How do you grip a surface that is both oily and charged? This site on bacterial coenzyme PQQ synthesis protein D (PqqD) lies mostly along strands, where aromatic and aliphatic side chains sit beside a glutamine and several glutamates. A binder has to cover the greasy parts without stranding polar groups away from water.

The target sequence: MNLNQTVIFVETVFAQKVDGEMVLLDMESENYFGLDEVGTAIWQAMQEYGTLQEVFNALLEQYAVEEEVLKKDLSDFVDKLVESGLVEVKEN

The starting binder, a 116-residue nanobody: QLQLVESGGGLVQAGGSLRLSCTASGSVIFMGWFRQGPGKEREFVAVIGVLSGDTYYVDSVKGRFTISRDNAKNTLYLQMNSLKSEDTAVYYCAALGLLEPLALYWGKGTRVTVSS

Co-folded model of the target and the binder:
């Protein structure tokens, strides 16, 4: 994961927030996923900001978390989404 | 267990219209339509988020099909206009239930045949 990258959302993934947690449905694979509170916050930040650097900065200001821990959690989350076919990453 | 009951399928000439219905027996957070044409894999048609009201359509039906819900009746609709022979398929209602465990449920399907 490179913080200068931008996340591209796969058009077949439909998302809806239920009781504070995001539920995702991939219409093409027919798979569904629930995100916990942390995953929901990351997903929503990716919807609001352009680059992963901007997402990282926004999450760091919002949560009391160590910079190194957030980098790893964000990287692990984005990599998992790419692996699952829910997002793609694009170089700036 | 969530039950989905479809209706409204039938035989129609190309250019015609049909409206499909699907009633859910319990709480749902997404409802949608999929279809399986002869010798083809099942494909996505349209989905609606029950809480948001947001809708999405496969490109091949945009402008011709409209998905909607009557929340009071817990009933999903698909209005199909300007039907083409390639729309011939068994149409399945699908829903993502709110009950635990989170699960995707399917109806038995309703057949739509579009004749030239």

Nothing here is measured; every structure and outcome is a computed prediction. Numbering runs sequentially along each chain, without an antibody scheme.

At the outset, binder Phe30 lies against target Phe14, Ala15, Gln16, Val23 and Leu25. Binder leucines gather around target Tyr32, and binder Arg42 forms a salt bridge with target Glu30. Each mutant changes the best binder so far, called the working design.

## Mutant 1: positions 47 and 104

The changes p.Val47Lys/p.Leu104Ile replace a valine touching target Phe14 and Met27, and a leucine touching target Glu30 and Tyr32. Evaluated together, they hurt predicted binding, so the starting design stays. No reliable pose emerges. A charge beside hydrophobic residues may be costly, but neither change is isolated.

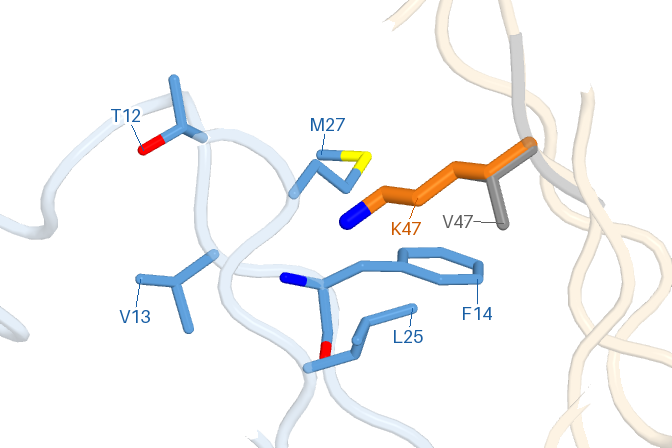
The p.Val47Lys change, overlaid on the earlier pose, with the old side chain gray, the new one orange and target residues, including Phe14 and Met27, blue. Throughout, dashed lines are the polar contacts of just the one model drawn; the description keeps to bonds found in a majority of the models.

## Mutant 2: positions 51 and 100

In p.Leu51Phe/p.Glu100Arg, the outgoing leucine rests on target Gln16 and Val18, while the glutamate has no steady partner. The computed verdict is a gain, and this becomes the working design. Binder Phe51 keeps the leucine's contacts and Arg100 pairs with target Glu21, though binder Ser52 loses a hydrogen bond to target Gln16. The salt bridge, the broader ring or both could be responsible.

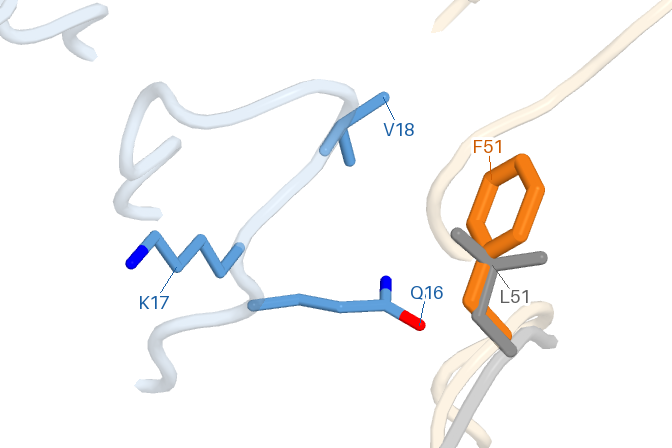
The p.Leu51Phe change beside target Gln16, Lys17 and Val18.

## Mutant 3: positions 49 and 56

Next, p.Gly49Thr/p.Tyr56Trp replaces a glycine that grazes target Gln16 and a tyrosine against target Phe14. Relative to the working design, the predicted interaction is weaker. The threonine packs against and hydrogen-bonds to Gln16, and the tryptophan still meets Phe14, so the contacts do not explain the loss.

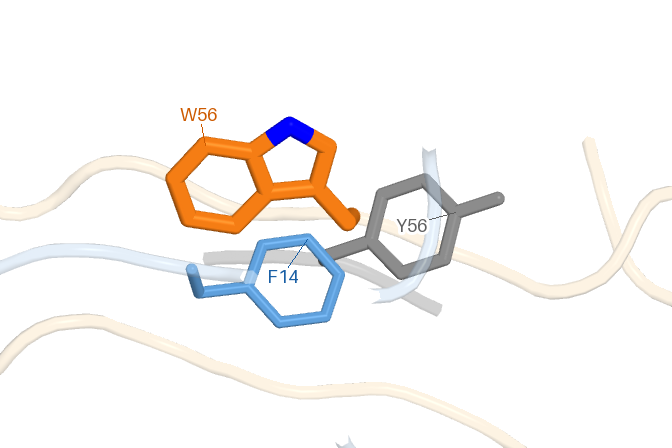
The p.Tyr56Trp change beside target Phe14.

## Mutant 4: position 54

The change p.Asp54Tyr replaces an aspartate with no lasting target contact in the working design. It is a loss for predicted binding. The tyrosine finds no partner either, and binder Phe30 loses touch with target Val23, suggesting an indirect effect.

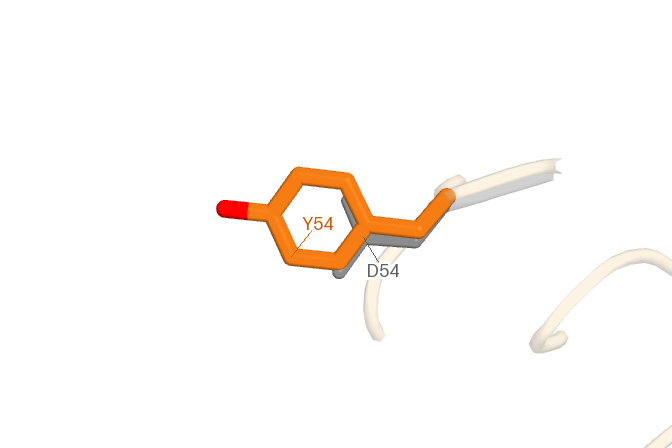
The p.Asp54Tyr change, with no target residue near enough to draw.

## Mutant 5: positions 49 and 56

With p.Gly49Asn/p.Tyr56Met, the glycine skimming target Gln16 gains an amide, and the ring on target Phe14 becomes a flexible chain. Under this variant, interaction is predicted to be favoured, and both changes carry forward.

Binder Asn49 touches target Phe14 and Gln16, hydrogen-bonding to the latter, while Met56 reaches target Glu11, Phe14 and Met27. Binder Leu102 and Leu104 also gain contacts. Together these may outweigh the losses, which include backbone hydrogen bonds from binder Ile29 and Val50 to target Gln16.

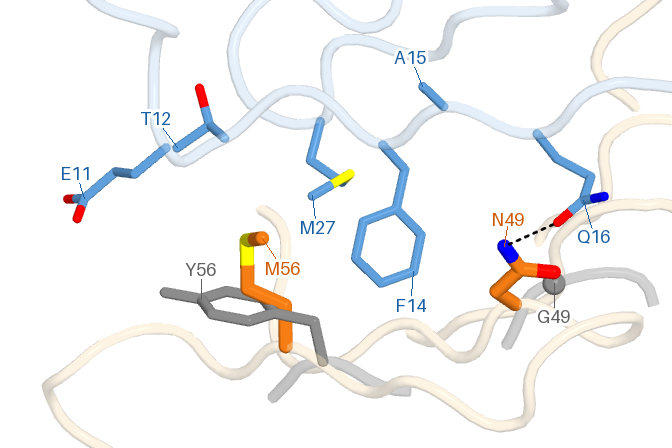
The p.Gly49Asn/p.Tyr56Met changes among target Glu11, Phe14, Gln16 and Met27.

## Mutant 6: position 49

The change p.Asn49Leu swaps the amide at target Phe14 and Gln16 for a similarly sized hydrocarbon. On evaluation, it badly hurts predicted binding. Leucine touches both residues but cannot make the side-chain hydrogen bond. That polar link probably matters, since backbone bonds regained to Gln16 elsewhere do not compensate.

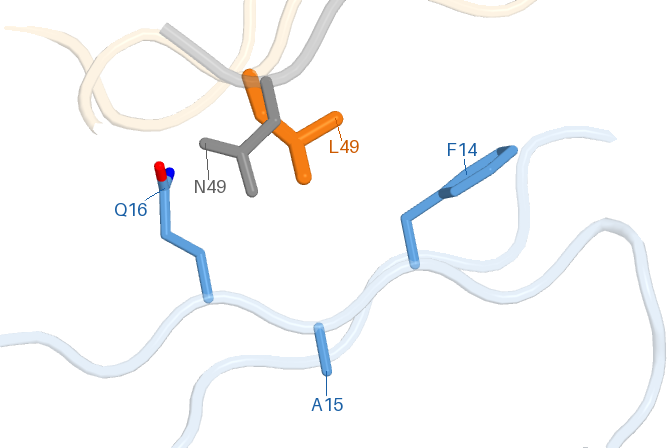
The p.Asn49Leu change beside target Phe14, Ala15 and Gln16.

## Mutant 7: positions 49 and 51

In p.Asn49Ile/p.Phe51Tyr, the asparagine bonded to target Gln16 is replaced, and the ring on target Gln16 and Val18 gains a hydroxyl. The computed verdict is a large loss. There is no trustworthy pose to inspect. Losing the amide is a plausible cause, though the tyrosine may contribute.

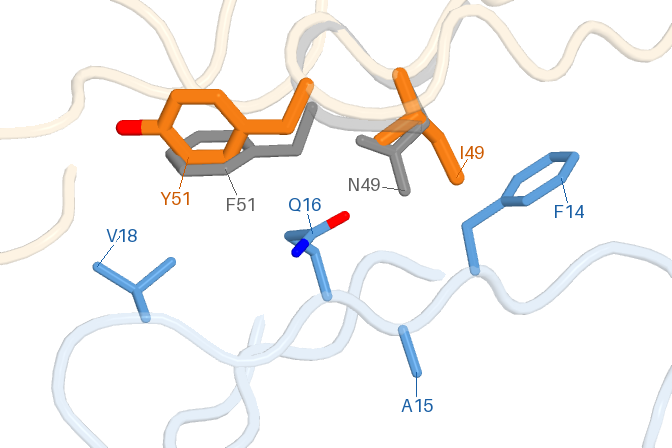
The p.Asn49Ile/p.Phe51Tyr changes with target Phe14, Gln16 and Val18.

## Mutant 8: position 47

The change p.Val47Pro alters the valine resting on target Phe14 and Met27. Compared with the working design, the predicted interaction is stronger, and proline is kept. It holds the same partners while its neighbours shift: binder Phe30 regains target Val23, Phe44 reaches target Glu28, and Met56 trades target Met27 for Thr12. Proline's constrained backbone may seat the surrounding surface better.

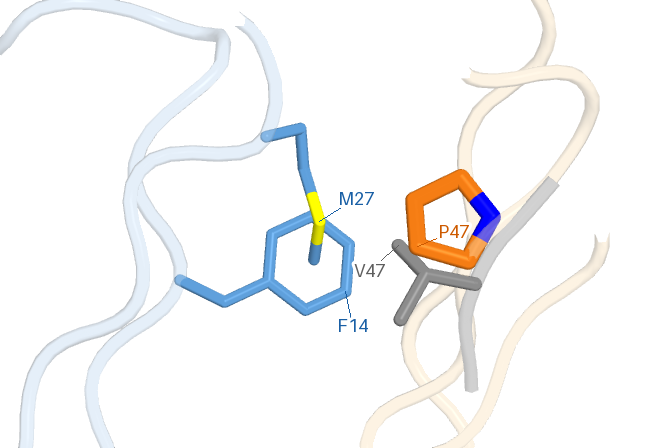
The p.Val47Pro change beside target Phe14 and Met27.

## Mutant 9: positions 30 and 51

The pair p.Phe30Ile/p.Phe51Leu removes two rings, one spanning target Phe14, Ala15, Gln16, Val23 and Leu25, the other target Gln16 and Val18. It is a large loss for modelled binding. The isoleucine misses Ala15 and Val23, and the leucine misses Val18. Thinner packing is the likely cost, despite a new hydrogen bond from binder Asn49 to the target backbone.

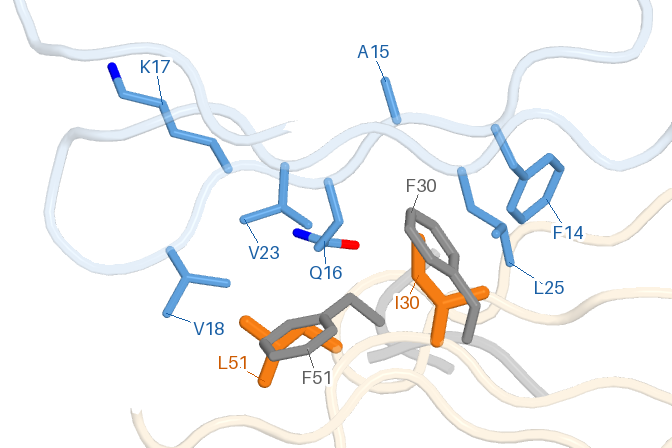
The p.Phe30Ile/p.Phe51Leu changes among target Phe14, Gln16, Val18, Val23 and Leu25.

## Mutant 10: positions 29 and 56

Here p.Ile29Gln/p.Met56Phe replaces an isoleucine on target Gln16, Val18 and Val23, and a methionine on target Glu11, Thr12 and Phe14. Interaction is expected to be strongly disfavoured. The pose is too uncertain to read; a polar group against the valines or a rigid ring replacing methionine could each be at fault.

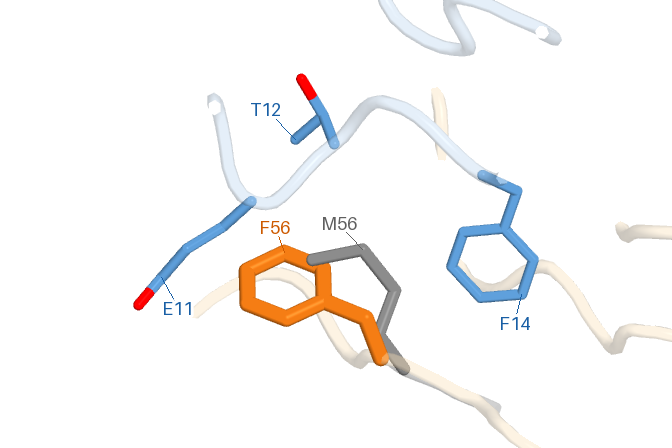
The p.Met56Phe change with target Glu11, Thr12 and Phe14.

## Mutant 11: position 51

The change p.Phe51Asp puts a short acid where a ring covers target Gln16 and Val18. When evaluated, it sharply reduces predicted binding. Aspartate hydrogen-bonds to Gln16, but the ring's packing disappears, and binder Leu98 also leaves Val18. The new bond apparently cannot repay the lost hydrophobic cover.

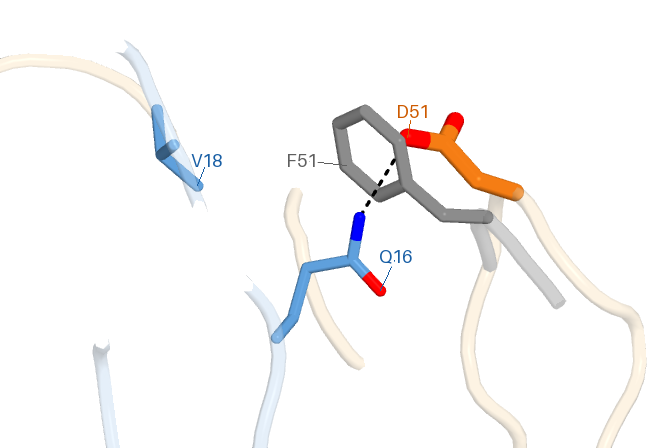
The p.Phe51Asp change beside target Gln16 and Val18.

## Mutant 12: position 102

With p.Leu102Asn, an amide replaces the leucine lying on target Val23 and Tyr32. The computed verdict is a heavy loss. No dependable pose results, but asparagine is presumably too polar for these partners.

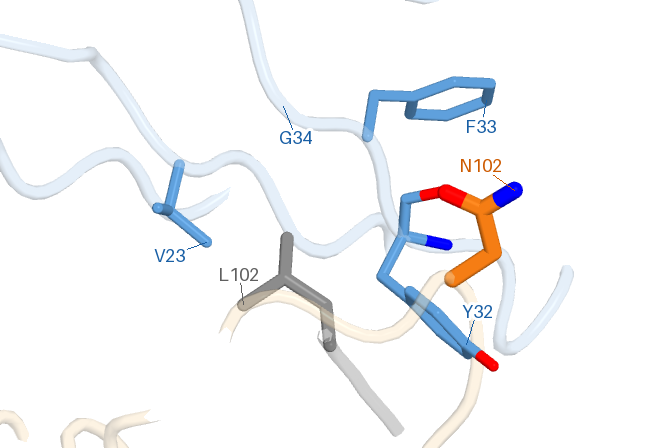
The p.Leu102Asn change, overlaid on the earlier pose, near target Val23, Tyr32 and Phe33.

## Mutant 13: position 102

The change p.Leu102Met offers target Val23 and Tyr32 a longer, unbranched chain in place of that leucine. Relative to the working design, the modelled interaction is weaker. Methionine keeps both partners and adds target Phe33, while binder Phe30 slips off Val23. Leucine's shape may matter as well as its greasiness.

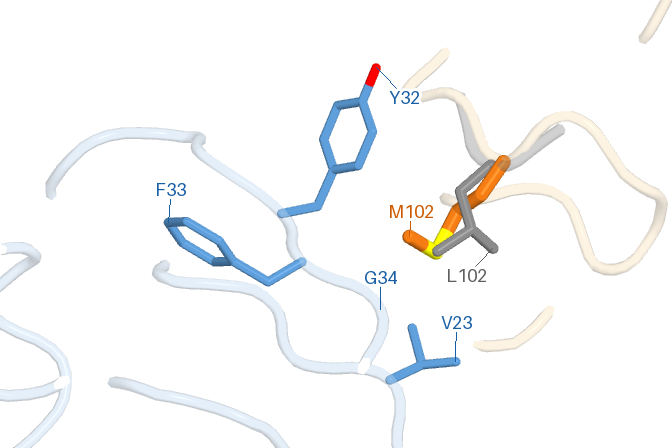
The p.Leu102Met change near target Val23, Tyr32 and Phe33.

## Mutant 14: positions 47 and 56

The pair p.Pro47Val/p.Met56Tyr restores starting residues where proline touches target Phe14 and Met27, and methionine touches target Glu11, Thr12 and Phe14. It is a loss for predicted binding. Valine keeps proline's partners, but tyrosine reaches only Phe14, and binder Phe30 and Phe44 shed contacts. This fits the earlier preference for proline without isolating methionine's share.

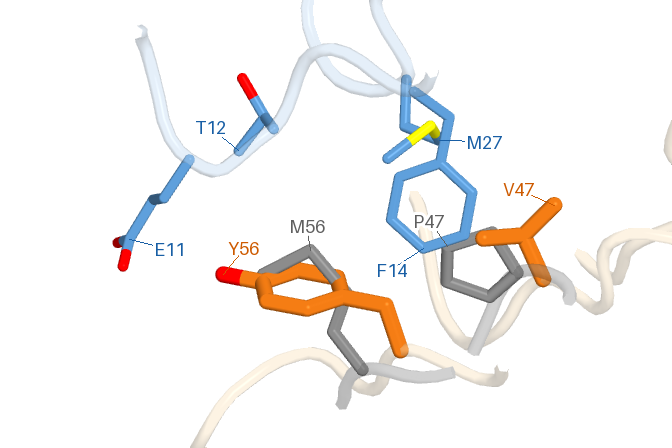
The p.Pro47Val/p.Met56Tyr changes with target Glu11, Thr12, Phe14 and Met27.

## Mutant 15: positions 49 and 104

In p.Asn49Tyr/p.Leu104Val, the side chain at target Phe14 and Gln16 grows, while the one on target Leu25, Glu30 and Tyr32 shrinks. Under this variant, predicted interaction is heavily disfavoured. Without a credible pose, crowding at the first site and lost reach at the second remain guesses.

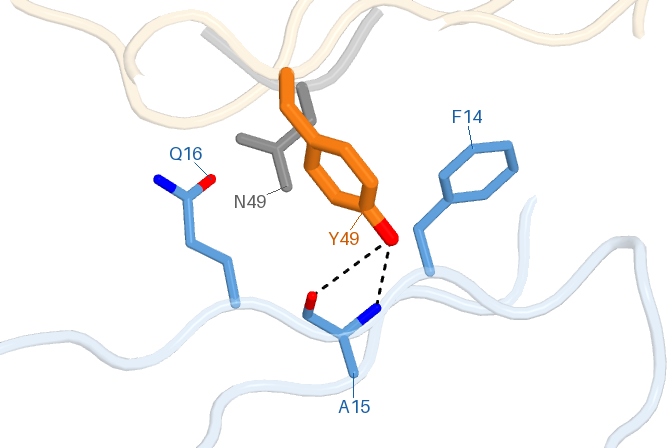
The p.Asn49Tyr change with target Phe14, Ala15 and Gln16.

## Mutant 16: position 30

The change p.Phe30Tyr adds a hydroxyl to the ring nestled among target Phe14, Ala15, Gln16, Val23 and Leu25. Evaluation shows that it greatly hurts predicted binding. Tyrosine hydrogen-bonds to the target backbone at Phe14, Ala15, Gln16 and Val23, but stops packing against Ala15 and Val23. Those bonds may not cover the cost of stripping water from the hydroxyl and fitting it in.

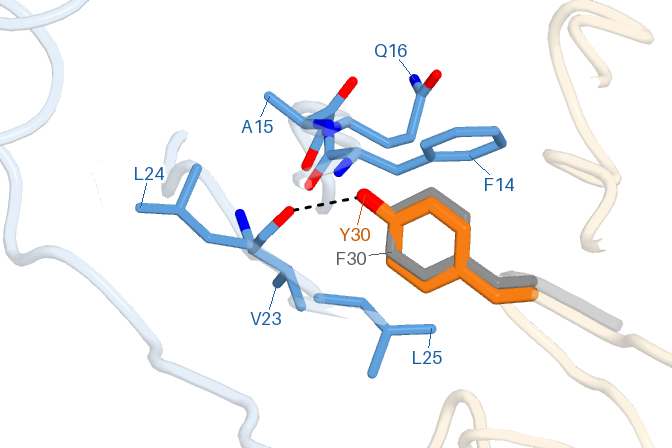
The p.Phe30Tyr change among target Phe14, Ala15, Gln16, Val23 and Leu25.

## Mutant 17: position 30

With p.Phe30Trp, a larger ring takes phenylalanine's place between target Phe14, Val23 and their neighbours. The computed verdict is a large loss. Tryptophan keeps every partner except Val23, while binder Asn49 loses target Phe14 and Met56 loses target Glu11. The extra bulk probably disturbs the surrounding fit.

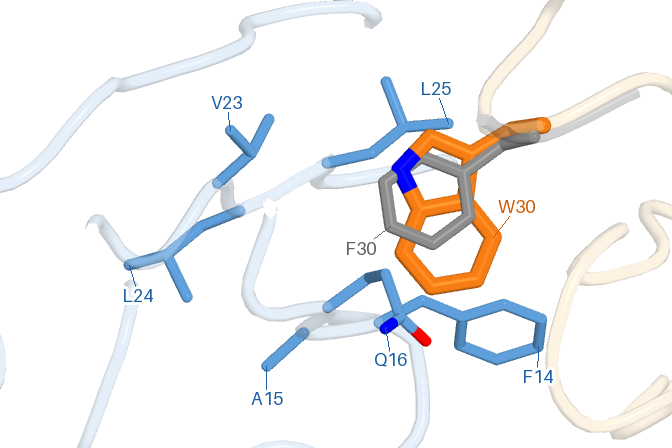
The p.Phe30Trp change among target Phe14, Gln16, Val23 and Leu25.

## Mutant 18: position 104

The change p.Leu104Lys brings a positive charge to where leucine meets target Leu25, Glu30 and Tyr32. Against the working design, the predicted interaction is weaker. Lysine hydrogen-bonds to the Glu30 backbone, forms no salt bridge and gives up Leu25. Hydrophobic packing seems worth more here than a charge near an acid.

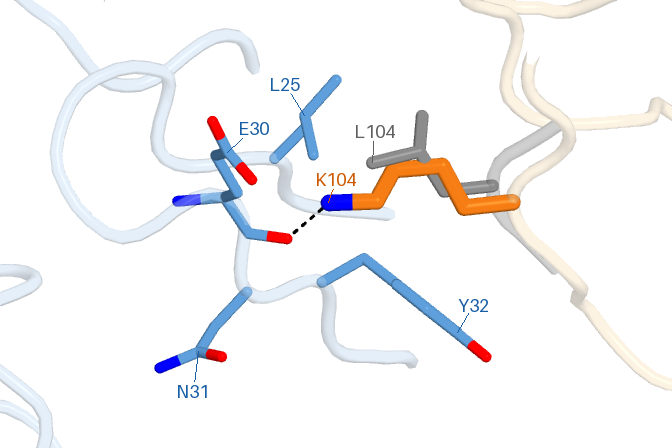
The p.Leu104Lys change beside target Leu25, Glu30 and Tyr32.

## Mutant 19: positions 30 and 55

The pair p.Phe30Val/p.Thr55Phe removes the ring bridging target Phe14, Val23 and their neighbours, and adds one where threonine only brushes Phe14. It is a large loss for predicted binding. The complex cannot be placed with confidence. Losing binder Phe30 is the likelier cause given earlier mutants, though neither change is tested alone.

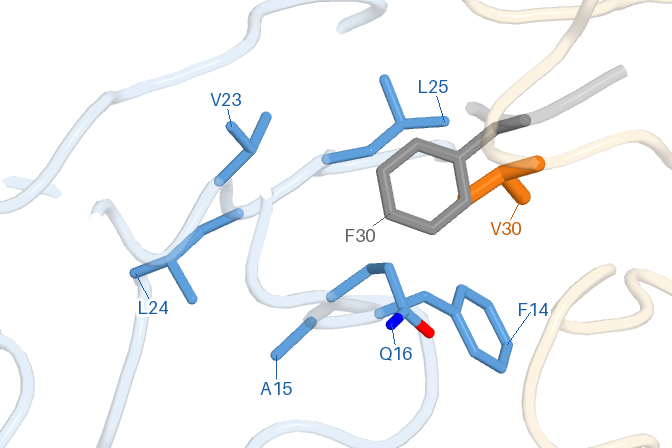
The p.Phe30Val change with target Phe14, Gln16, Val23 and Leu25.

## Reading the interface

The best design overall is mutant 8, carrying p.Val47Pro/p.Gly49Asn/p.Leu51Phe/p.Tyr56Met/p.Glu100Arg. Its predicted binding is far better than the starting design's, with moderate confidence in the modelled interface.

Its sequence: QLQLVESGGGLVQAGGSLRLSCTASGSVIFMGWFRQGPGKEREFVAPINVFSGDTMYVDSVKGRFTISRDNAKNTLYLQMNSLKSEDTAVYYCAALGLLRPLALYWGKGTRVTVSS

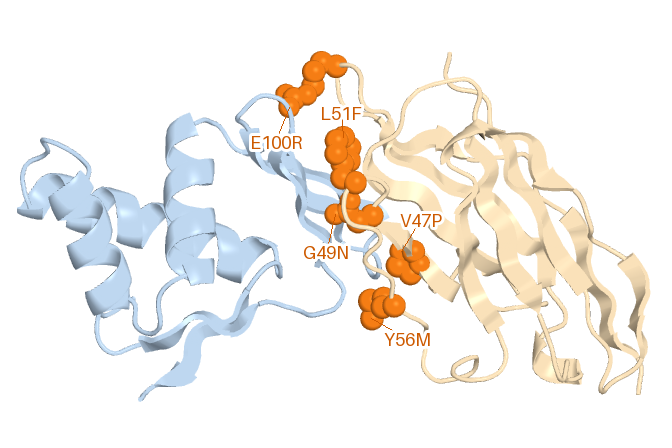
The whole final complex, with the target pale blue, the binder pale orange and side chains that differ from the start as orange spheres.

The predictions favour a closely fitted hydrophobic centre. Binder position 30 wants phenylalanine against target Phe14, Val23 and Leu25: tyrosine and tryptophan each fare much worse, as do paired changes that shrink it. Leucine is preferred at binder 102 and 104, around target Tyr32, and hydrophobic side chains at 29 and 51 cover target Val18. Proline beats valine at binder 47, while methionine at 56 looks suitable but is never tested alone.

The favoured polar groups have specific partners. Binder Asn49 hydrogen-bonds to target Gln16, although the threonine mutant shows that such a bond is no guarantee. Binder Arg42 and Arg100 pair with target Glu30 and Glu21, their separate contributions untested. The predictions argue against hydrophobic replacements for binder Asn49, against resizing Phe30, and against trading packing at 51, 102 or 104 for polar or charged groups, even where a new hydrogen bond is on offer.